# Nanobody replacements against a RelE/ParE family toxin

A glutamate stands out from one helix of this target, a negative charge among largely hydrophobic neighbours. The target is a type II toxin-antitoxin RelE/ParE family toxin from Caulobacteraceae, possibly just one domain of it, and the binder is a 119-residue nanobody. All structures and binding effects here are computed predictions, not laboratory measurements.

Target sequence: MRRLDITARARRDTAAALRDSLRNFGPVAVDRYILLIEQAYADLCADPERPGARPDPEISPDLRLYPLRLSRMRVPPEDRVGRPRHIVAFRFDGATVRIVRLLHDGMDLPRRLG

Starting nanobody: QVQLVESGGGLVQAGGSLRLSCTASGRTPIIGSMAWFRQAPGKEREFLATVEWNDGSTYYMDSVKGRFTISRDKGKNTVYLQMDSLKPEDTAVYYCTAESKIVPGLRYWGQGTQVTVSS

In silico complex, binder last:
């Protein structure tokens, strides 16, 4: 299982996502989103090439993208986020998974990552 | 939810020792660091010591350095505070905390355990 490294930019992205979740849906939704993010990061550390963790050469040749929704069903049903909208951008090597961004799926990803 | 449960508090004579334990239970967050705080009656809450979760590096406030030792056991999700050479001014409620690795500024708090040092 690889070590988890989270960039300062990814932590800022997370804070922004949770601030929006709090504003729009309240504190229970924030708690559920935190659990989903933690599940997704654990899943990537166990297998950074898991289904849906795909490179996108049009965005960046060395980054992989992983939608949070692909870890949703690994969270207990009572704590699940209904329609998670964020995508994890990450890199990895034999020892480490590095989380680079947490981006909303409505964003122009080539511009935000390029 | 995250629950931090402290144990090991109690009454001790000045010059004595206590060891506090704190275990994360329930749904354990991805921990960046764990820390101990205390609050004496009528005083503000005081940071004491922290340990980085992955590499075990530590930092201590001057008021406790040399007398208190923070350590952790990752396998048991447990942090410890060894308190030696206790003084009456160490009397306080001691709080275990965990800082989230993924959410900046998010800190989880235990309920606290009372330590009383008699002269």
């Amino acid at each position: 299982m690889r070590r988890l490294d989270i960039t300062a930019r990814a932590r800022r992205d997370t804070a922004a996502a949770l601030r929006d979740s709090l504003r729009n849906f309240g504190p229970v939704a924030v708690d559920r989103y935190i659990l989903l993010i933690e599940q997704a990061y654990a899943d990537l550390c166990a297998d950074p090439e898991r289904p849906g963790a795909r490179p996108d050469p049009e965005i960046s040749p060395d980054l992989r993208l992983y939608p949070l929704r692909l870890s949703r069903m690994r969270v207990p049903p009572e704590d699940r986020v209904g329609r998670p909208r964020h995508i994890v951008a990450f890199r990895f090597d034999g020892a480490t998974v590095r989380i680079v961004r947490l981006l909303h799926d409505g964003m122009d990803l080539p511009r935000r990552l390029g | 939810q995250v629950q931090l449960v402290e144990s090991g508090g109690g009454l001790v004579q000045a010059g004595g020792s206590l060891r506090l334990s704190c275990t994360a239970s329930g749904r354990t967050p991805i921990i960046g660091s764990m820390a101990w705080f205390r609050q004496a009656p009528g005083k503000e809450r005081e940071f004491l010591a922290t340990v980085e979760w992955n590499d075990g590096s530590t930092y201590y406030m001057d008021s406790v350095k040399g007398r208190f030792t923070i350590s952790r056991d990752k396998g048991k999700n447990t942090v410890y505070l060894q308190m030696d050479s206790l003084k009456p001014e160490d009397t306080a409620v001691y709080y275990c905390t965990a800082e989230s690795k993924i959410v900046p500024g998010l800190r989880y708090w235990g309920q606290g355990t009372q330590v009383t040092v008699s002269s």

Numbering runs sequentially along each chain and follows no antibody scheme. The glutamate is the target's Glu38, on a helix with Ile34, Leu35, Ile37, Tyr41 and Ala42. The site also includes a strand carrying Arg3, Leu4 and Ile6, and another helix carrying Arg11 and Leu18. The starting nanobody reaches this surface with Arg27 and Ile30 of CDR1 and residues 101 to 104 of CDR3.

## Trial 1: Leu106→Ile

The computed effect of Leu106→Ile, against the starting design, is negative for binding. Leu106 in CDR3 only grazes the target's Ile34, and the variant has no reliable pose. Isoleucine branches closer to the backbone, which might disturb the loop, but so faint a contact explains little. Leucine stays.

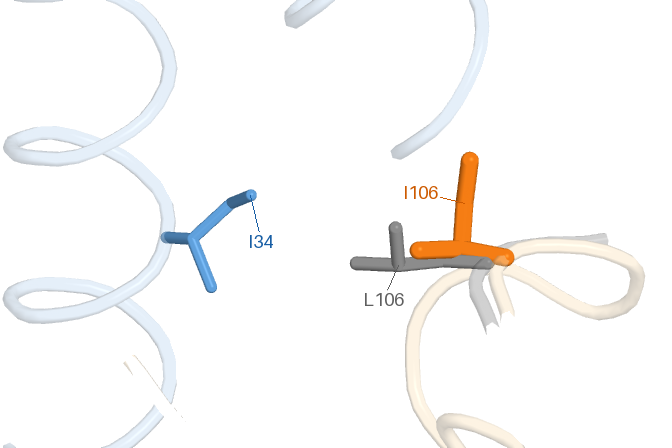
Leu106→Ile near the target's Ile34, with the variant laid onto the earlier pose, the old side chain gray, the new one orange and target residues blue. In every panel, a dashed line is a polar contact in that particular model; a bond that most other predictions lack is treated as absent in the text.

## Trial 2: Lys101→Trp

With Lys101→Trp in place, the nanobody is predicted to bind far worse. Lys101 in CDR3 hydrogen-bonds to the backbone of the target's Leu4 and rests against Ile6. With tryptophan, no convincing complex forms in the model. A rigid double ring probably cannot follow the path of a slender, flexible lysine, which is kept.

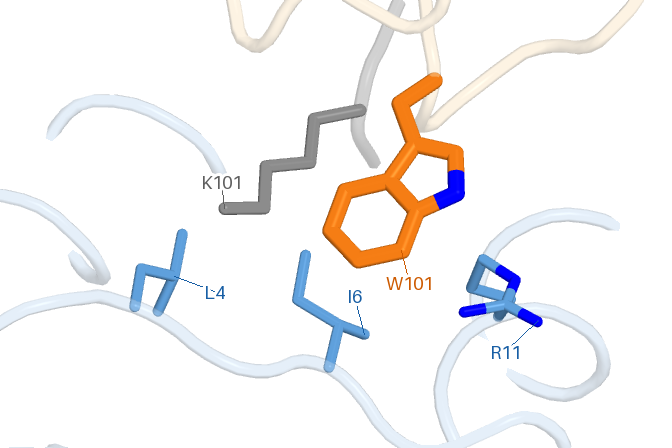
Lys101→Trp with the target's Leu4, Ile6 and Arg11.

## Trial 3: Ile30→Leu

Ile30→Leu likely makes the nanobody a much looser binder than the best design so far. Ile30 in CDR1 lies against the target's Leu4 and Glu38, and its backbone hydrogen-bonds to Glu38. The leucine variant cannot be placed with confidence. The two side chains are equal in size, so shape seems to matter here. Isoleucine remains.

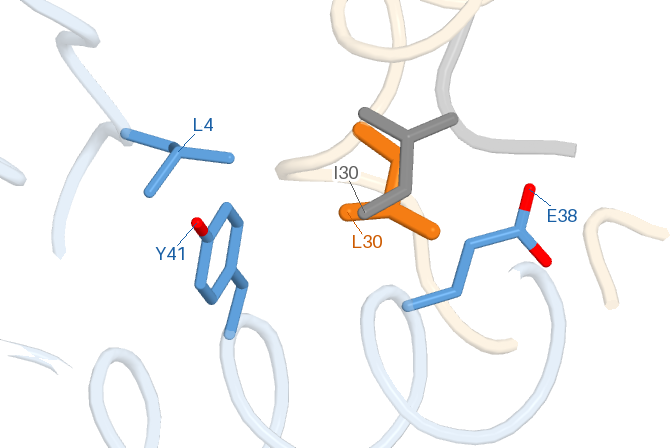
Ile30→Leu with the target's Leu4, Glu38 and Tyr41.

## Trial 4: Gly32→Asn

The Gly32→Asn variant is predicted to bind the target better. Neither residue holds a steady contact with the target from this CDR1 position, so the contacts do not explain the gain. One possibility is that replacing a flexible glycine steadies the loop. Asn32 is carried forward.

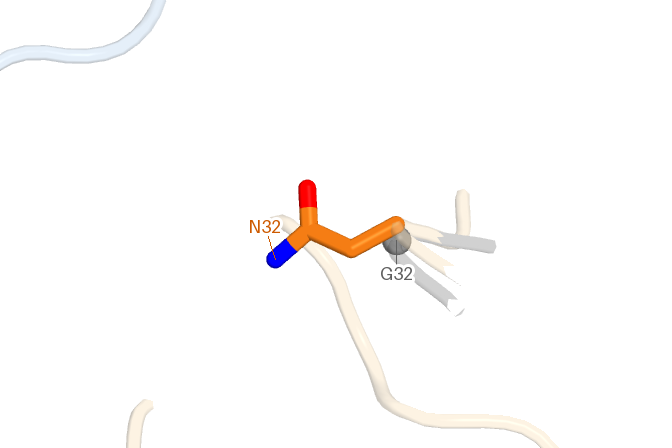
Gly32→Asn, with no target residue close enough to be drawn.

## Trial 5: Lys101→Val

Computed against the best design so far, Lys101→Val is unfavorable for binding. Valine still touches the target's Leu4, and its backbone hydrogen-bonds to Arg11, but lysine's bond to the Leu4 backbone is gone. The binder's Ile30 leaves Glu38 and picks up Met1 and Ala42, Arg27 loses the target's Leu35, and Ser100 gains a hydrogen bond to Glu38. Together with the tryptophan result, this suggests that position 101 suits a long, flexible side chain with a polar tip. Lysine stays.

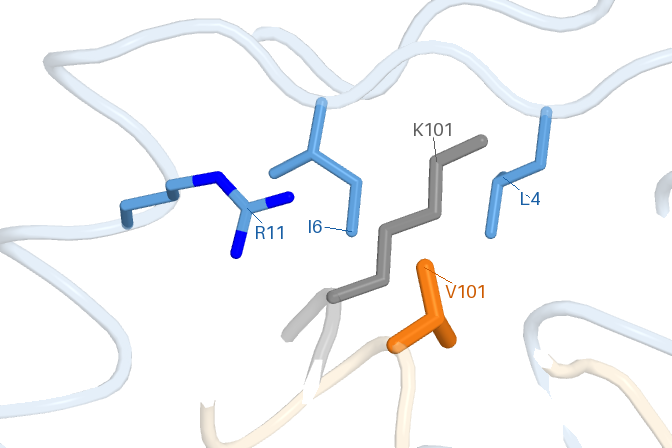
Lys101→Val with the target's Leu4, Ile6 and Arg11.

## Trial 6: Thr28→Leu, Lys101→Ala and Val103→Thr

With Thr28→Leu, Lys101→Ala and Val103→Thr together, predicted binding is far worse. Beforehand, Thr28 in CDR1 has no steady contact, Lys101 engages the target's Leu4, and Val103 in CDR3 sits against the target's Leu18 and Ile34. Afterwards there is no dependable pose. Alanine removes lysine's reach and threonine brings a hydroxyl to a hydrophobic patch, but the loss cannot be assigned to any one replacement. All three are dropped.

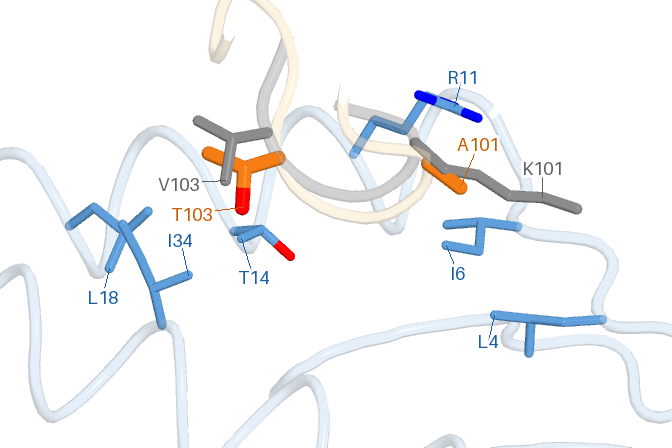
Lys101→Ala and Val103→Thr with the target's Leu4, Ile6, Arg11, Leu18 and Ile34.

## Trial 7: Ile102→Val

Ile102→Val likely makes the nanobody a tighter binder. Ile102 in CDR3 touches the target's Ile6, Ile37, Glu38 and Tyr41, while valine keeps only Glu38 and Tyr41. Lost contacts are no obvious reason for a gain, though the smaller side chain may let the loop settle more comfortably against the helix. Val102 joins the design.

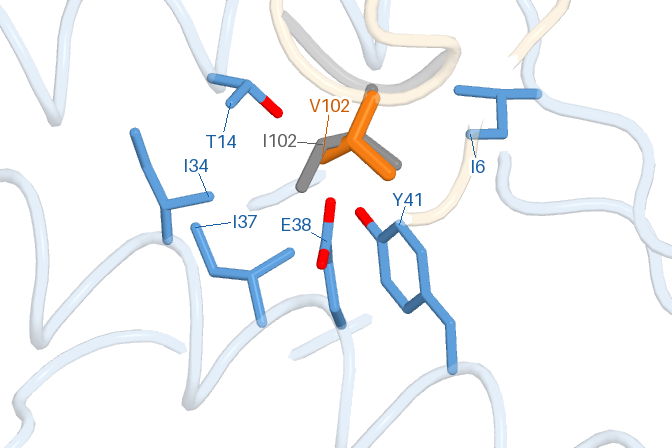
Ile102→Val with the target's Ile6, Ile37, Glu38 and Tyr41.

## Trial 8: Ile31→Val, Asn32→Tyr and Ser33→Thr

The variant with Ile31→Val, Asn32→Tyr and Ser33→Thr is expected to bind the target better. None of the old CDR1 residues has a steady contact. Now the pose shifts: Val31 nestles against the target's Leu4, Tyr41 and Ala42, and Tyr32 both leans on Glu38 and hydrogen-bonds to it. Thr33 stays clear of the target.

The binder's Arg27 moves from Leu35 to Glu38 and Gln39, hydrogen-bonding to the latter, while Ile30 lets go of Leu4 and Glu38. A hydrophobic group on the nonpolar patch and a hydroxyl by the carboxylate both make chemical sense, but the credit belongs to the set. All three are carried forward.

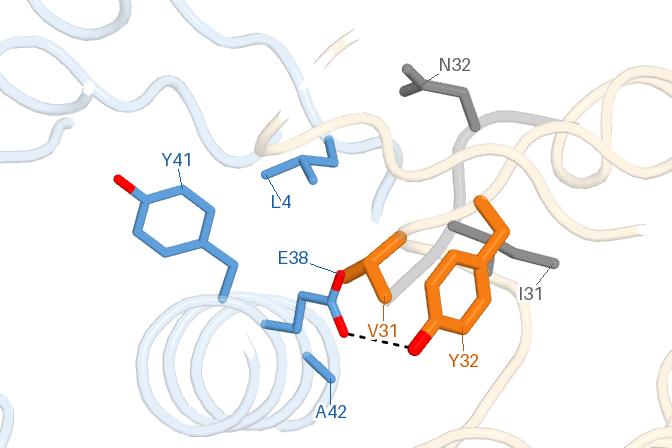
Ile31→Val and Asn32→Tyr with the target's Leu4, Glu38, Tyr41 and Ala42, the old binder laid onto the new pose.

## Trial 9: Ile30→Leu

On this newer background, Ile30→Leu is computed to be negative for binding. Ile30 now touches the target's Met1, Ala42 and Cys45, and leucine misses Ala42. Its binder neighbours slip too: Arg27 loses its packing against Glu38, Thr28 loses Met1, and Val31 loses Leu4. Leucine fares worse in both poses, which suggests that isoleucine's branching helps shape CDR1. Ile30 is retained.

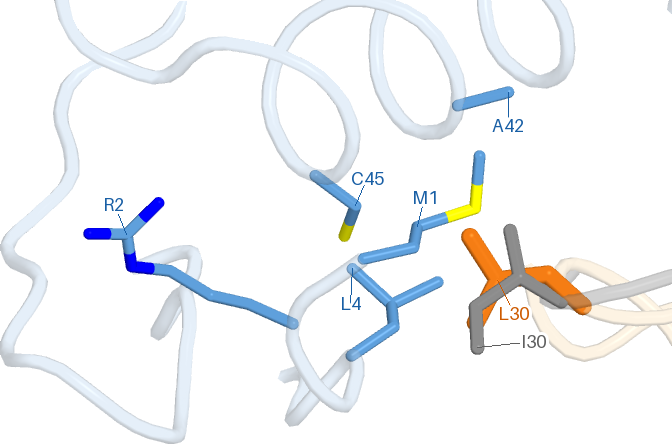
Ile30→Leu with the target's Met1, Leu4, Ala42 and Cys45.

## Trial 10: Ser100→Asp

With Ser100→Asp in place, the nanobody is modelled to bind far worse. Ser100 in CDR3 hydrogen-bonds to the target's Glu38, whereas aspartate puts a second negative charge beside it, so repulsion is the likely cause. CDR1 also rearranges, with Arg27 returning to the target's Leu35, Ile30 moving from Met1 and Ala42 back to Leu4 and Glu38, and Thr28 losing Met1. Serine stays.

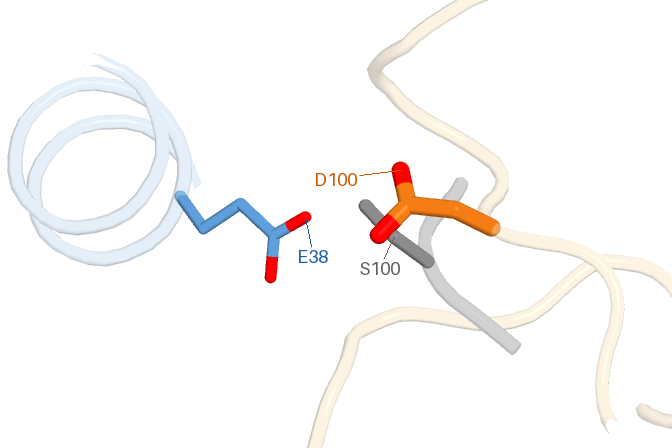
Ser100→Asp beside the target's Glu38.

## Trial 11: Val31→Ile, Tyr32→Gly and Val102→Ile

Together, Val31→Ile, Tyr32→Gly and Val102→Ile likely make a looser binder than the best design so far. All three restore starting residues. Position 31 loses the target's Leu4, Tyr41 and Ala42, position 32 loses Glu38, and Ile102 adds Ile6 to the contacts valine makes with Ile37, Glu38 and Tyr41.

The pose shifts, and the binder's Arg27 and Ile30 resume their original contacts. Thr33 is still present, so it appears unable to hold the newer pose alone. The three replacements cannot be separated here, and none is kept.

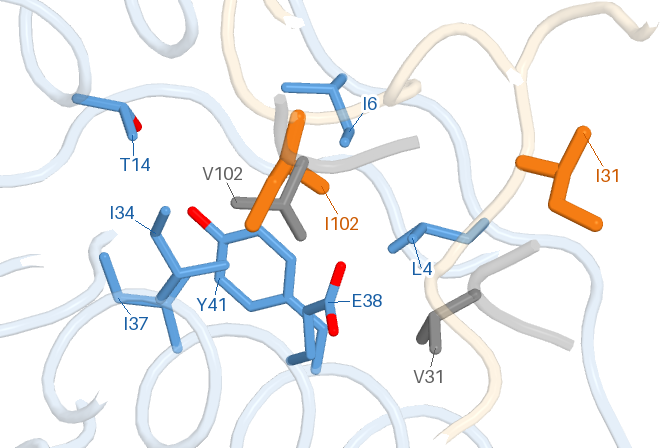
Val102→Ile and Val31→Ile with the target's Leu4, Ile6, Ile37, Glu38 and Tyr41.

## Trial 12: Tyr108→Arg

The Tyr108→Arg variant is predicted to bind the target about as well. Tyr108 in CDR3 hydrogen-bonds to the target's Glu38, and arginine forms a salt bridge there instead. The binder's Arg27 also gains a hydrogen bond to the Leu35 backbone, and Val31 touches Glu38. The cost of pulling a charged group out of water may cancel what the salt bridge offers. Tyrosine is kept.

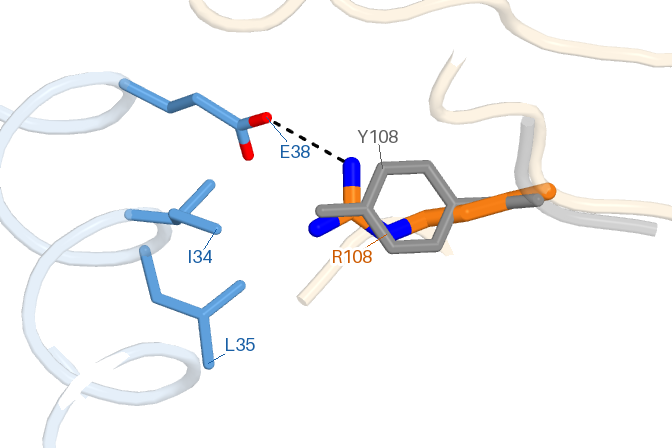
Tyr108→Arg with the target's Ile34, Leu35 and Glu38.

## Trial 13: Ser100→Ile

The computed effect of Ser100→Ile is strongly negative for binding. Serine's hydroxyl bonds to the target's Glu38, and the isoleucine variant yields no trustworthy pose. Isoleucine is bulkier and has no side-chain donor to offer. Read alongside aspartate, this points to a need for a small hydrogen-bond donor, so Ser100 remains.

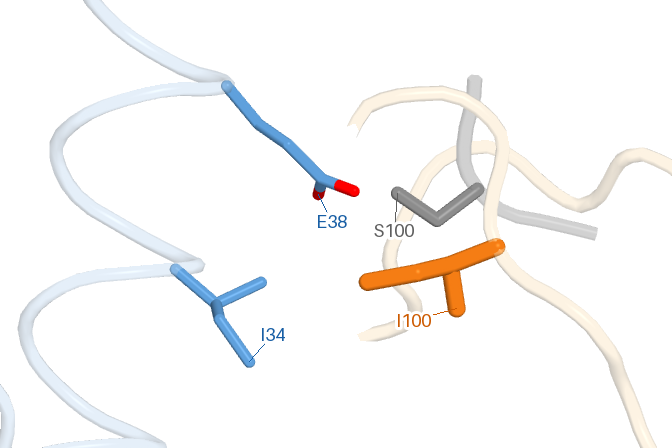
Ser100→Ile with the target's Ile34 and Glu38.

## Trial 14: Pro104→Asp

With Pro104→Asp in place, the nanobody is expected to bind worse. Pro104 in CDR3 merely brushes the target's Arg11. Aspartate forms a salt bridge with it, and the binder's Val31 gains contact with Glu38, so the contacts do not account for the loss. Proline's rigidity may be worth more to the loop than the charge pair. It stays.

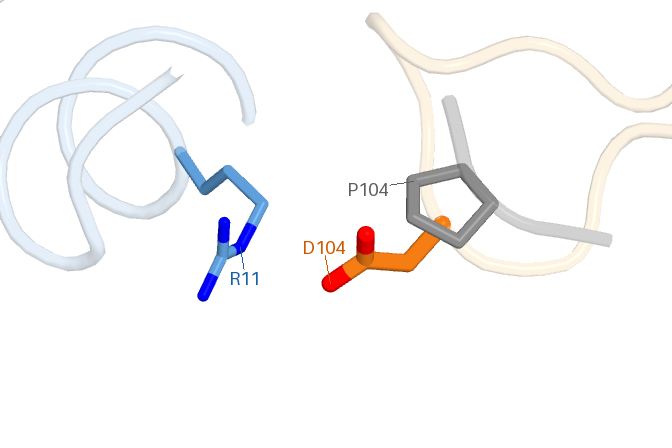
Pro104→Asp beside the target's Arg11.

## Trial 15: Asn54→His

Asn54→His likely gives a tighter binder than the best design so far. Both residues rest against the target's Arg3 from CDR2, so no new partner explains the improvement. Histidine's flat ring may simply offer the arginine a better surface. His54 is carried forward.

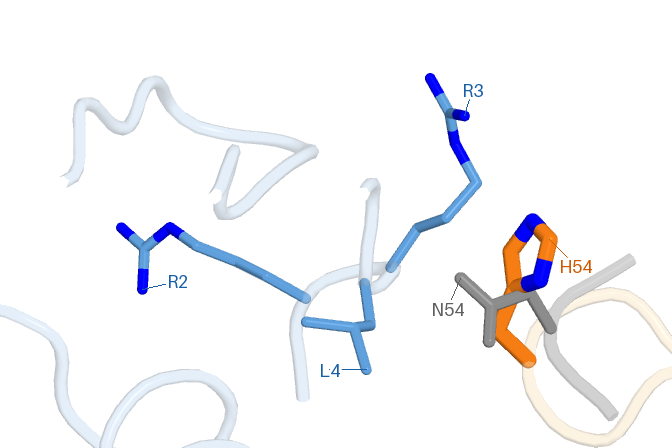
Asn54→His with the target's Arg2, Arg3 and Leu4.

## Trial 16: Val31→Met

The Val31→Met variant is predicted to bind the target far worse. Methionine keeps valine's contacts with the target's Leu4, Tyr41 and Ala42, but not with Glu38. The binder's Ile30 also loses Ala42 and Cys45, and Tyr108 loses its hydrogen bond to Glu38. The longer side chain probably props the surfaces apart, which fits with isoleucine making no steady contact here in earlier designs. Valine stays.

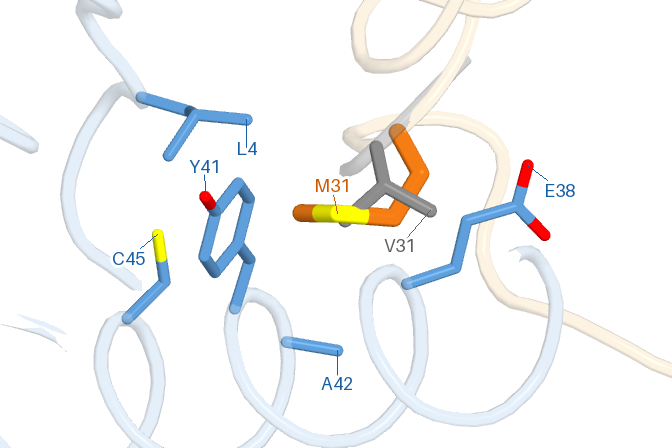
Val31→Met with the target's Leu4, Glu38, Tyr41, Ala42 and Cys45.

## Trial 17: Thr28→Glu

Computed against the best design so far, Thr28→Glu is roughly neutral for binding. Thr28 touches the target's Met1 and Ala42, and glutamate keeps only Met1. The position may be exposed enough for the charge to remain in water. Threonine is retained.

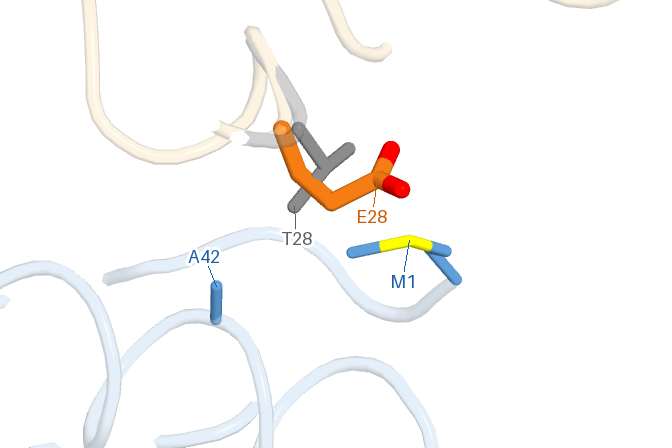
Thr28→Glu with the target's Met1 and Ala42.

## The best design overall

The best design is the one from trial 15, carrying Ile31→Val, Gly32→Tyr, Ser33→Thr, Asn54→His and Ile102→Val relative to the start. It is predicted to bind far better than the starting nanobody, and its modelled interface is confident.

Final nanobody: QVQLVESGGGLVQAGGSLRLSCTASGRTPIVYTMAWFRQAPGKEREFLATVEWHDGSTYYMDSVKGRFTISRDKGKNTVYLQMDSLKPEDTAVYYCTAESKVVPGLRYWGQGTQVTVSS

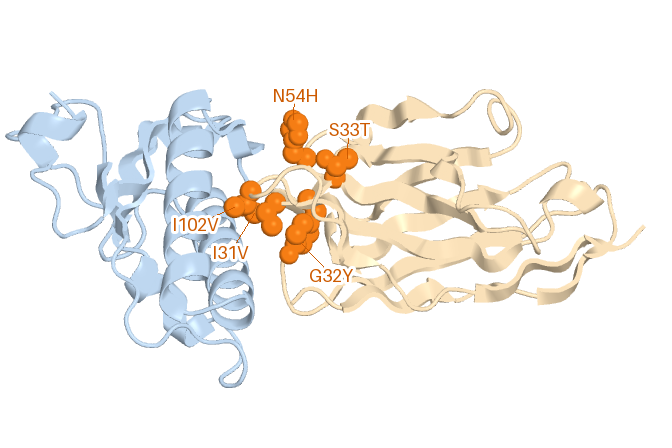
The whole final complex, with the target pale blue, the binder pale orange and the side chains that differ from the start as orange spheres.

## What this target wants from a binder

The predictions favor surrounding the target's Glu38 with hydrogen-bond donors. In the final model, the binder's Tyr32, Ser100 and Tyr108 hydrogen-bond to it, and Arg27 forms a salt bridge while also bonding to Gln39. Position 100 does best small and polar, whereas 108 accepts tyrosine or arginine.

Around that charge, they favor compact, branched hydrophobic residues: Ile30 against the target's Met1, Ala42 and Cys45, Val31 against Leu4, Tyr41 and Ala42, and Val102 against Ile37 and Tyr41. The binder's Val103 and Leu106 cover the target's Ile34. Along the target's strand, lysine is preferred at binder position 101, beside Leu4, and histidine at 54, beside Arg3.

They argue against an acid or a bulky hydrophobe at binder position 100, a long side chain at 31, tryptophan or valine at 101, and swapping leucine and isoleucine at 30 or 106. An added salt bridge is no guarantee either: the one from 108 leaves predicted binding about level, and the one that costs Pro104 comes with weaker predicted binding.